User: What chemical problem does this site on thiamine phosphate synthase from Helicobacter pose for a 92-residue minibinder?

Target: MKRHIKSYLISDPNLYPKEQKEFCSFYSKILDTYQIDFACYRDKSGQYNLKLLETFLKLNAKYKIPSLINSDYDLAFRLGFDGLHCNSLQIDLIPQAKAKNLLVFFSAHNENELKEAFKKGADAITFSPIFHSPNKGEPLGVEELERIVKNNPHINIIALGGIVSKEQIQKISHIPLFAYASIRYFVS

Starting binder: MSEEDEIADLLARSLAMIRHIYADPEGPFSPEAMREARQRLVGRVRDRFGEEIAAELDRELRRRVPEDLPEGALGFRELERVVEDWLAARRR

Folding the sequences together gives this model.
Amino acid sequence: MKRHIKSYLISDPNLYPKEQKEFCSFYSKILDTYQIDFACYRDKSGQYNLKLLETFLKLNAKYKIPSLINSDYDLAFRLGFDGLHCNSLQIDLIPQAKAKNLLVFFSAHNENELKEAFKKGADAITFSPIFHSPNKGEPLGVEELERIVKNNPHINIIALGGIVSKEQIQKISHIPLFAYASIRYFVS
Amino acid sequence: MSEEDEIADLLARSLAMIRHIYADPEGPFSPEAMREARQRLVGRVRDRFGEEIAAELDRELRRRVPEDLPEGALGFRELERVVEDWLAARRR
């Protein structure tokens, strides 16, 4: 039996409306259009708008989608997110978040980070960037992704970086990934 | 939203999480996987709604999806059914 690759939506405040009513309409349309298995609210500024976070959580609950927040452990627990997506500098937060029964994802950029995050208890780990992404270094590519997944068969690995089309998703569909993740694919 | 609706929403999201994290949700859980799945459900209820409600769920889960059954006996579907039945019983 083959596992179906899961989808992981990551928001971006530069692509999503900043006003609550517009955000609600915009995000609802995404949830109606795409099959989404996990969703992360991400704002790299770290300055989260609580009304938008609450709207995000409410909509995800309606669609039975687990909700993660990027980097902010306190808000994850305080607002009742299902999980925390730890950035590459937050590996020591993984055990703390797990102790609070949160789903824990982690951003890895190399195999050593991926293995370390798994040992710390991460439930799934993004490996990025797979394809070209503006202002990022060289993409790792499909061949390297396949090697990493083959070398780490017990780790739930999420492909991330430059995934903006069904063609790119198809290029990785033969790899036994836990999921693919994207910002722009879901807003195009 | 009522407390019962909030409990149901939390458990629905927790079940979605479990369905995705563990191997084959249509296949059997190992004893370790079942223990971890029950811990996630009960622990999240305890953290949000307190020990009394969590203990009630834990007792029902241990009764209907015990972790010490033979390999191949129980998996995600049985776990999901117990939670759904428990939620329904609470609303009566």

Model: The site mixes nonpolar side chains with charged ones and loop backbone. A binder has to cover the oily parts without stranding polar groups away from water. This one approaches with two helices. The structures and binding changes described here are all computed, and none is measured.

User: What does R44T do, in the binder's second helix?

Model: This mutant ranks far worse than the starting design. The binder's Arg44 lies against the target's Asp82 and forms a salt bridge with it, whereas with threonine no reliable binding mode emerges. A short, neutral side chain presumably cannot replace arginine's reach and charge.

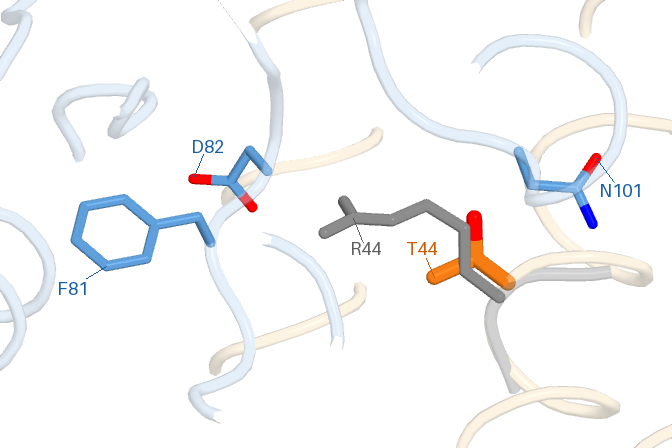
R44T near the target's Phe81, Asp82 and Asn101, with the old side chain gray, the new one orange and target residues blue. The close-ups each come from a single predicted structure, whose polar contacts are dashed; the text follows the consensus of the predictions, so the two can differ.

User: What about A12V in the first helix, with E26Q in the following loop?

Model: The pair ranks about level with the start and is not kept. Valine makes fuller contact with the target's Lys64 than alanine does, while glutamine gives up glutamate's faint touch on the target's Met1.

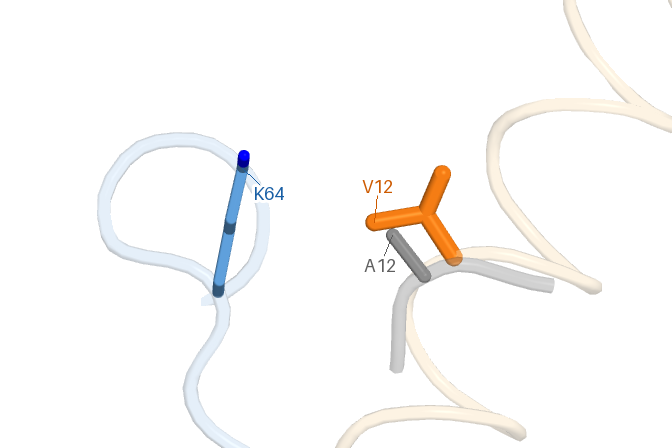
A12V beside the target's Lys64.

User: And I21L, in the first helix?

Model: It scores far above the start and becomes the current lead. Isoleucine meets the target's Leu103, and leucine reaches Phe178 as well. Branching farther from the backbone probably suits this nonpolar patch. The binder's Ala16, His20 and Gly43 also gain contacts.

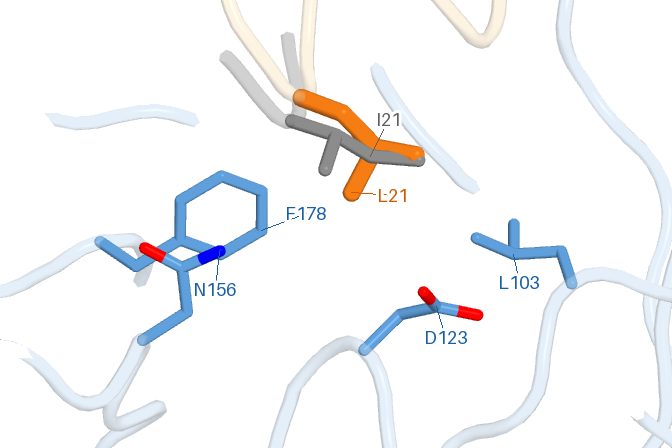
I21L among the target's Leu103, Asp123, Asn156 and Phe178.

User: How does the loop change P25M fare?

Model: It is predicted to improve binding, so the current lead now carries I21L and P25M. Proline has no lasting contact, but methionine rests against the target's Met1, plausibly adding hydrophobic burial. Elsewhere, the binder's Arg44 gains contact with the target's Asn101, while its Ala16 and His20 lose their recent gains.

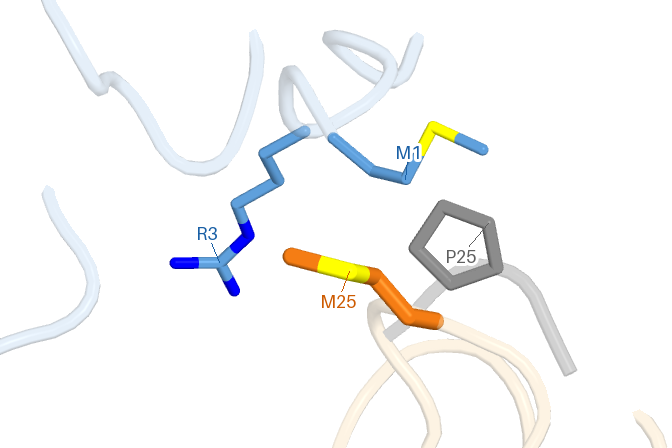
P25M near the target's Met1 and Arg3.

User: What happens with L21T?

Model: The mutant ranks far lower than the current lead. Leucine nestles against the target's Leu103 and Phe178, whereas threonine only grazes these and Phe38. It seems too small and polar for the patch. The binder's Arg44 also loses backbone hydrogen bonds to the target.

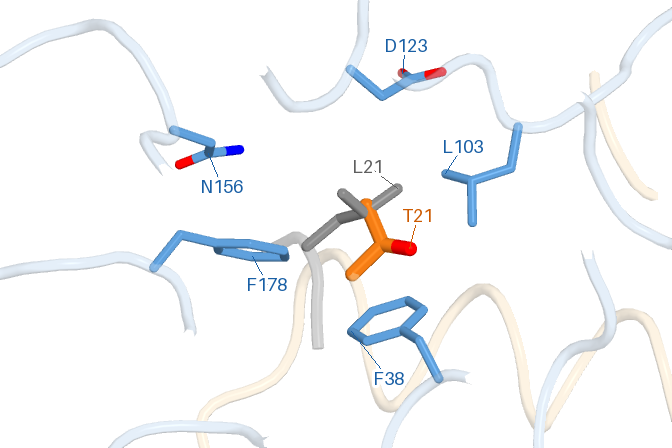
L21T with the target's Phe38, Leu103 and Phe178.

User: And H20F, one position earlier?

Model: That is a much poorer predicted binder than the current lead. Both rings touch the target's Lys6, Asp37 and Phe38, so the local contacts do not explain it. Histidine's polar ring may suit the charged neighbours better, and the binder's Arg44 again loses backbone hydrogen bonds.

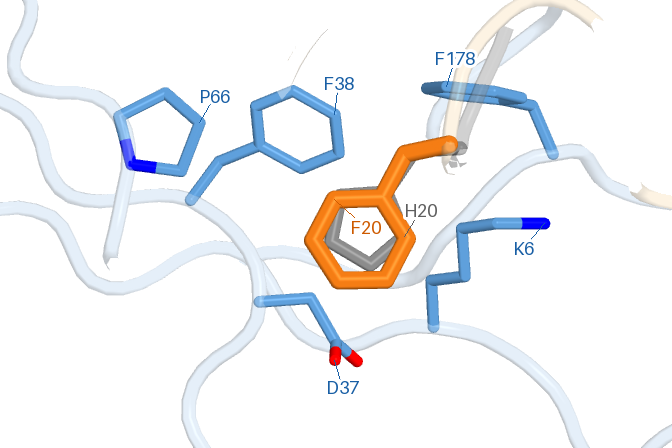
H20F with the target's Lys6, Asp37 and Phe38.

User: How about R13E and R40Y together, one in each helix?

Model: They score far below the current lead. The binder's Arg13 and Arg40 form salt bridges with the target's Asp82 and Asp123, respectively, and the mutant has no dependable placement. Glutamate would probably repel Asp82, but the two changes cannot be judged separately here.

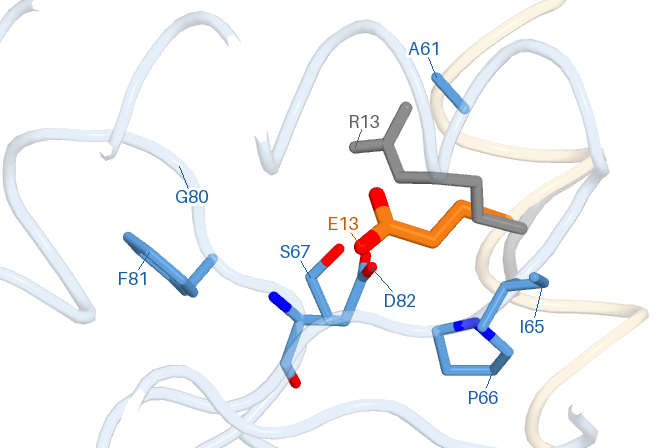
R13E, with the mutant laid onto the earlier design's pose, near the target's Ala61, Pro66 and Asp82.

User: What do S14T and M17A do in the first helix?

Model: This mutant ranks higher and takes over as the current lead, keeping I21L and P25M. Neither serine nor threonine at 14 holds a target contact, and alanine at 17 touches the target's Leu103, as methionine does. Elsewhere, the binder's Arg13 gains the target's Ile65, His20 gains Phe178, and Arg44 swaps a backbone hydrogen bond from Asp82 to Phe81. The binder's Leu21 loses Leu103, and Gly43 loses a hydrogen bond. The helix may settle differently, though neither change can be credited alone.

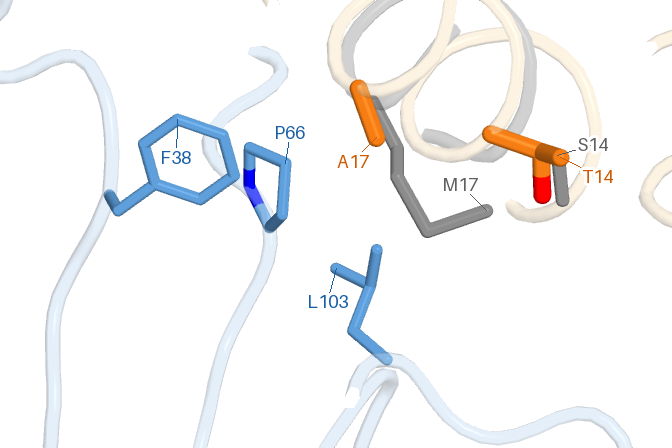
M17A and S14T, with the target's Phe38, Pro66 and Leu103.

User: What is the prediction for L21E?

Model: It ranks far worse than the current lead. Leucine lies against the target's Phe178, while glutamate leaves the complex without a trustworthy arrangement. Putting a carboxylate on a nonpolar patch, with the target's Asp123 nearby, is probably costly.

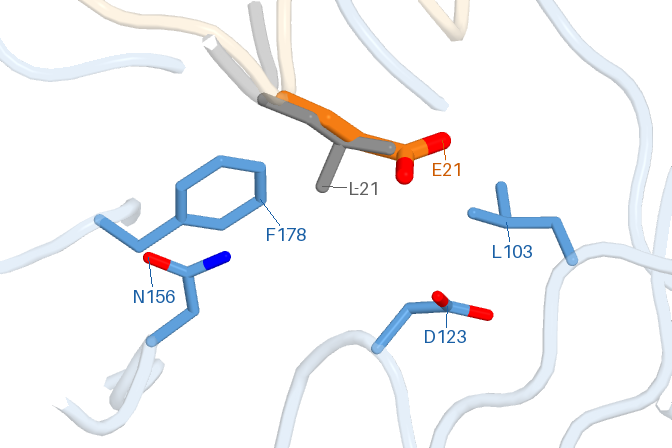
L21E among the target's Leu103, Asp123, Asn156 and Phe178.

User: And R48F, in the second helix?

Model: It is predicted to impair binding relative to the current lead. Arginine donates a hydrogen bond to the backbone of the target's Phe77. Phenylalanine sits against the target's Gly80 instead, and its ring has no donor, which likely accounts for the drop.

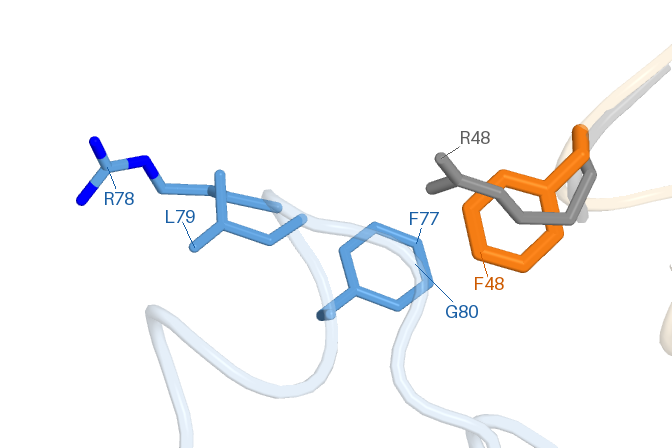
R48F beside the target's Phe77, Arg78, Leu79 and Gly80.

User: What if R48V is paired with L10W in the first helix?

Model: That mutant scores below the current lead. Valine loses the hydrogen bond to the target's Phe77 and finds no lasting partner. Tryptophan trades leucine's glancing contact with the target's Asp82 for contact with Gly80, and the binder's Arg44 loses its salt bridge to Asp82. Either polar loss could contribute.

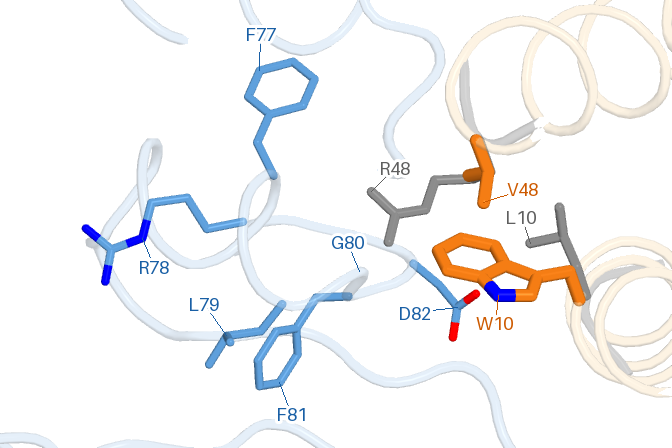
L10W and R48V, with the target's Phe77, Gly80 and Asp82.

User: How does H20W compare?

Model: It ranks much lower than the current lead. Tryptophan keeps histidine's neighbours on the target, Lys6, Asp37, Phe38 and Phe178, so the contacts offer no clear cause. As with phenylalanine, a larger, more hydrophobic ring may be a poor match for this partly charged spot.

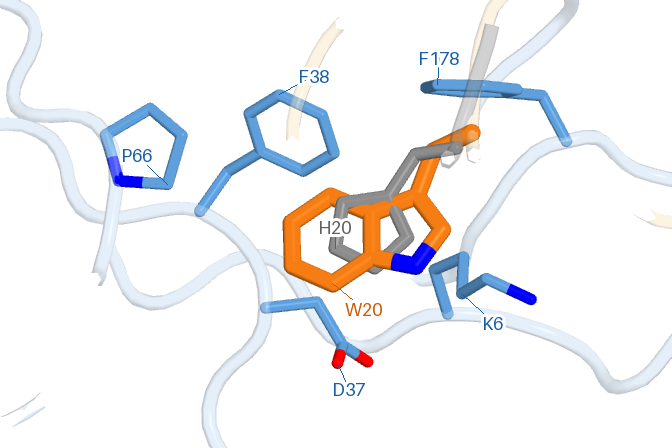
H20W with the target's Lys6, Asp37, Phe38 and Phe178.

User: And H20Y, along with G43A in the second helix?

Model: The pair is predicted to impair binding greatly compared with the current lead. Tyrosine keeps the same neighbours and adds a hydrogen bond to the target's Asp37, while alanine meets the target's Asn101 more fully than glycine does. However, the binder's Arg40 loses its salt bridge to the target's Asp123, and Arg44 loses contact with Asn101. Either change could be responsible, although the result fits a preference for histidine's compact ring.

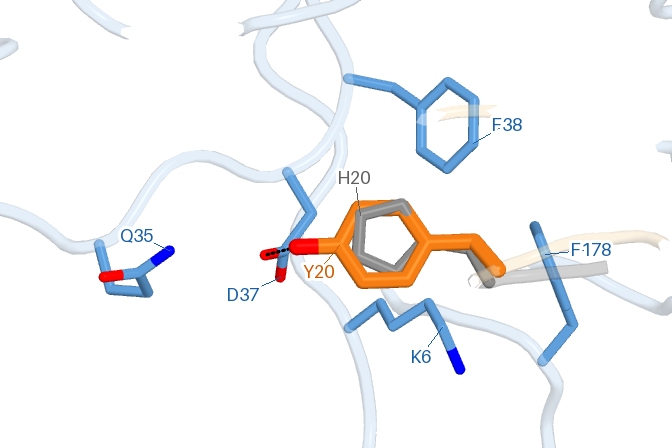
H20Y with the target's Lys6, Asp37, Phe38 and Phe178.

User: What comes of A17W with M25P?

Model: The mutant is a poorer predicted binder than the current lead. Tryptophan extends beyond the target's Leu103 to Phe38 and Pro66, but the binder's Ala12 and Arg13 lose contact with the target's Lys64, and Arg13 with Ile65 too. Proline gives up the target's Met1, undoing an earlier improvement, so the drop cannot be pinned on tryptophan.

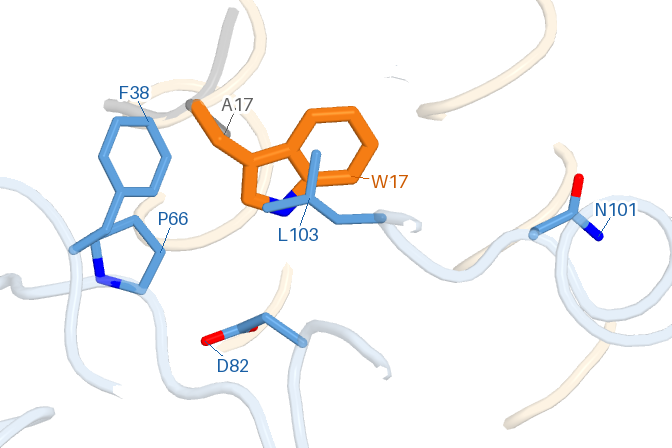
A17W near the target's Phe38, Pro66 and Leu103.

User: What does R13Y do by itself?

Model: It scores far below the current lead. Arginine runs along the target's Ala61, Lys64 and Ile65 and pairs with Asp82, while the tyrosine mutant cannot be placed with confidence. Together with the glutamate result, this suggests a need for a long, positive side chain.

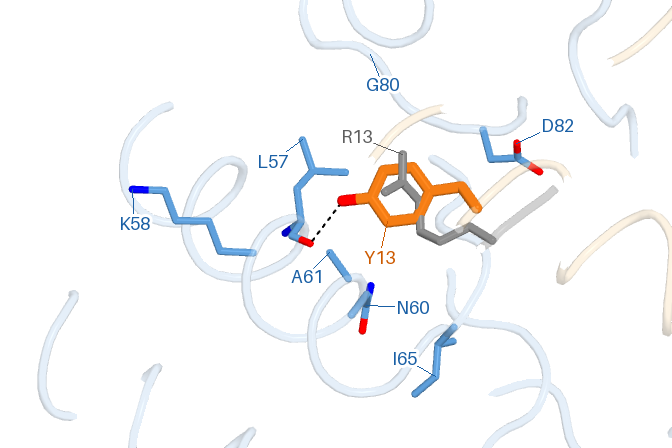
R13Y near the target's Ala61, Ile65 and Asp82.

User: And the loop change D24S with R40Y?

Model: They rank far worse than the current lead. Serine loses aspartate's salt bridge to the target's Lys6 and only brushes Arg3. Tyrosine removes the positive charge close to the target's Lys98, but also the salt bridge to Asp123, and merely skims Asp82, Asn101 and Leu103. The lost ion pairs probably outweigh any relief from repulsion, though their shares are unknown.

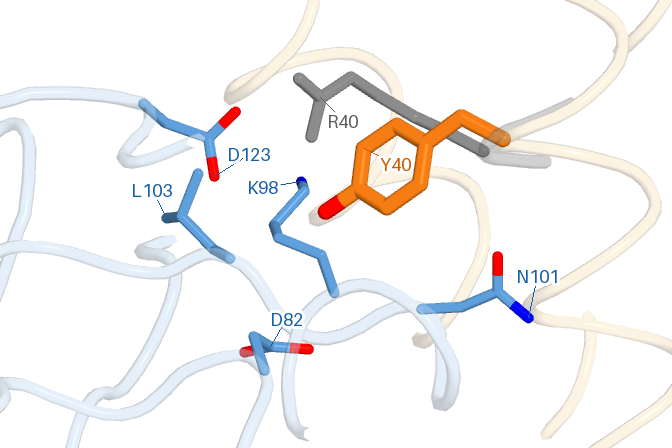
R40Y among the target's Asp82, Lys98, Asn101, Leu103 and Asp123.

User: Which design is best overall?

Model: It is the one carrying S14T, M17A, I21L and P25M, which ranks far better than the start and has a confidently predicted interface.

Final binder: MSEEDEIADLLARTLAAIRHLYADMEGPFSPEAMREARQRLVGRVRDRFGEEIAAELDRELRRRVPEDLPEGALGFRELERVVEDWLAARRR

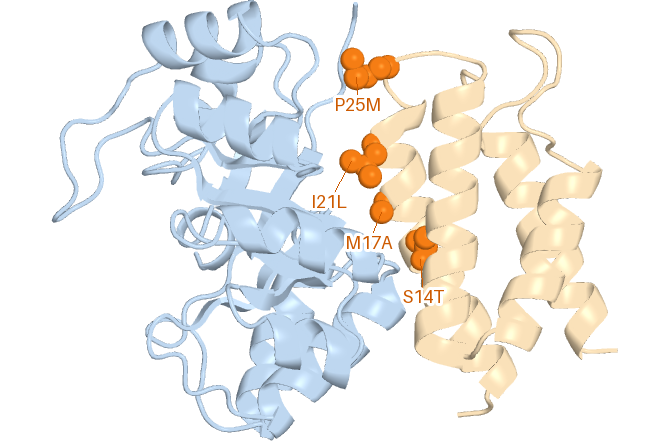
The whole final complex, with the target pale blue, the binder pale orange and side chains that differ from the start as orange spheres.

User: So what does this target want from a binder?

Model: The predictions favor arginine at binder positions 13 and 44, both pairing with the target's Asp82, and at 48, donating a hydrogen bond to the backbone of its Phe77. The binder's Arg40 and Asp24, which pair with the target's Asp123 and Lys6, also look worth keeping, though neither is changed alone.

Between the target's Lys6, Asp37, Phe38 and Phe178, they favor histidine at binder position 20. Leucine is preferred at 21, against the target's Phe178, and methionine at 25, against its Met1. Alanine suffices at 17, with its benefit seen only alongside Thr14.

They disfavor larger aromatic rings at 20, small polar or acidic side chains at 21, and giving up salt bridges or backbone hydrogen bonds for added nonpolar contact.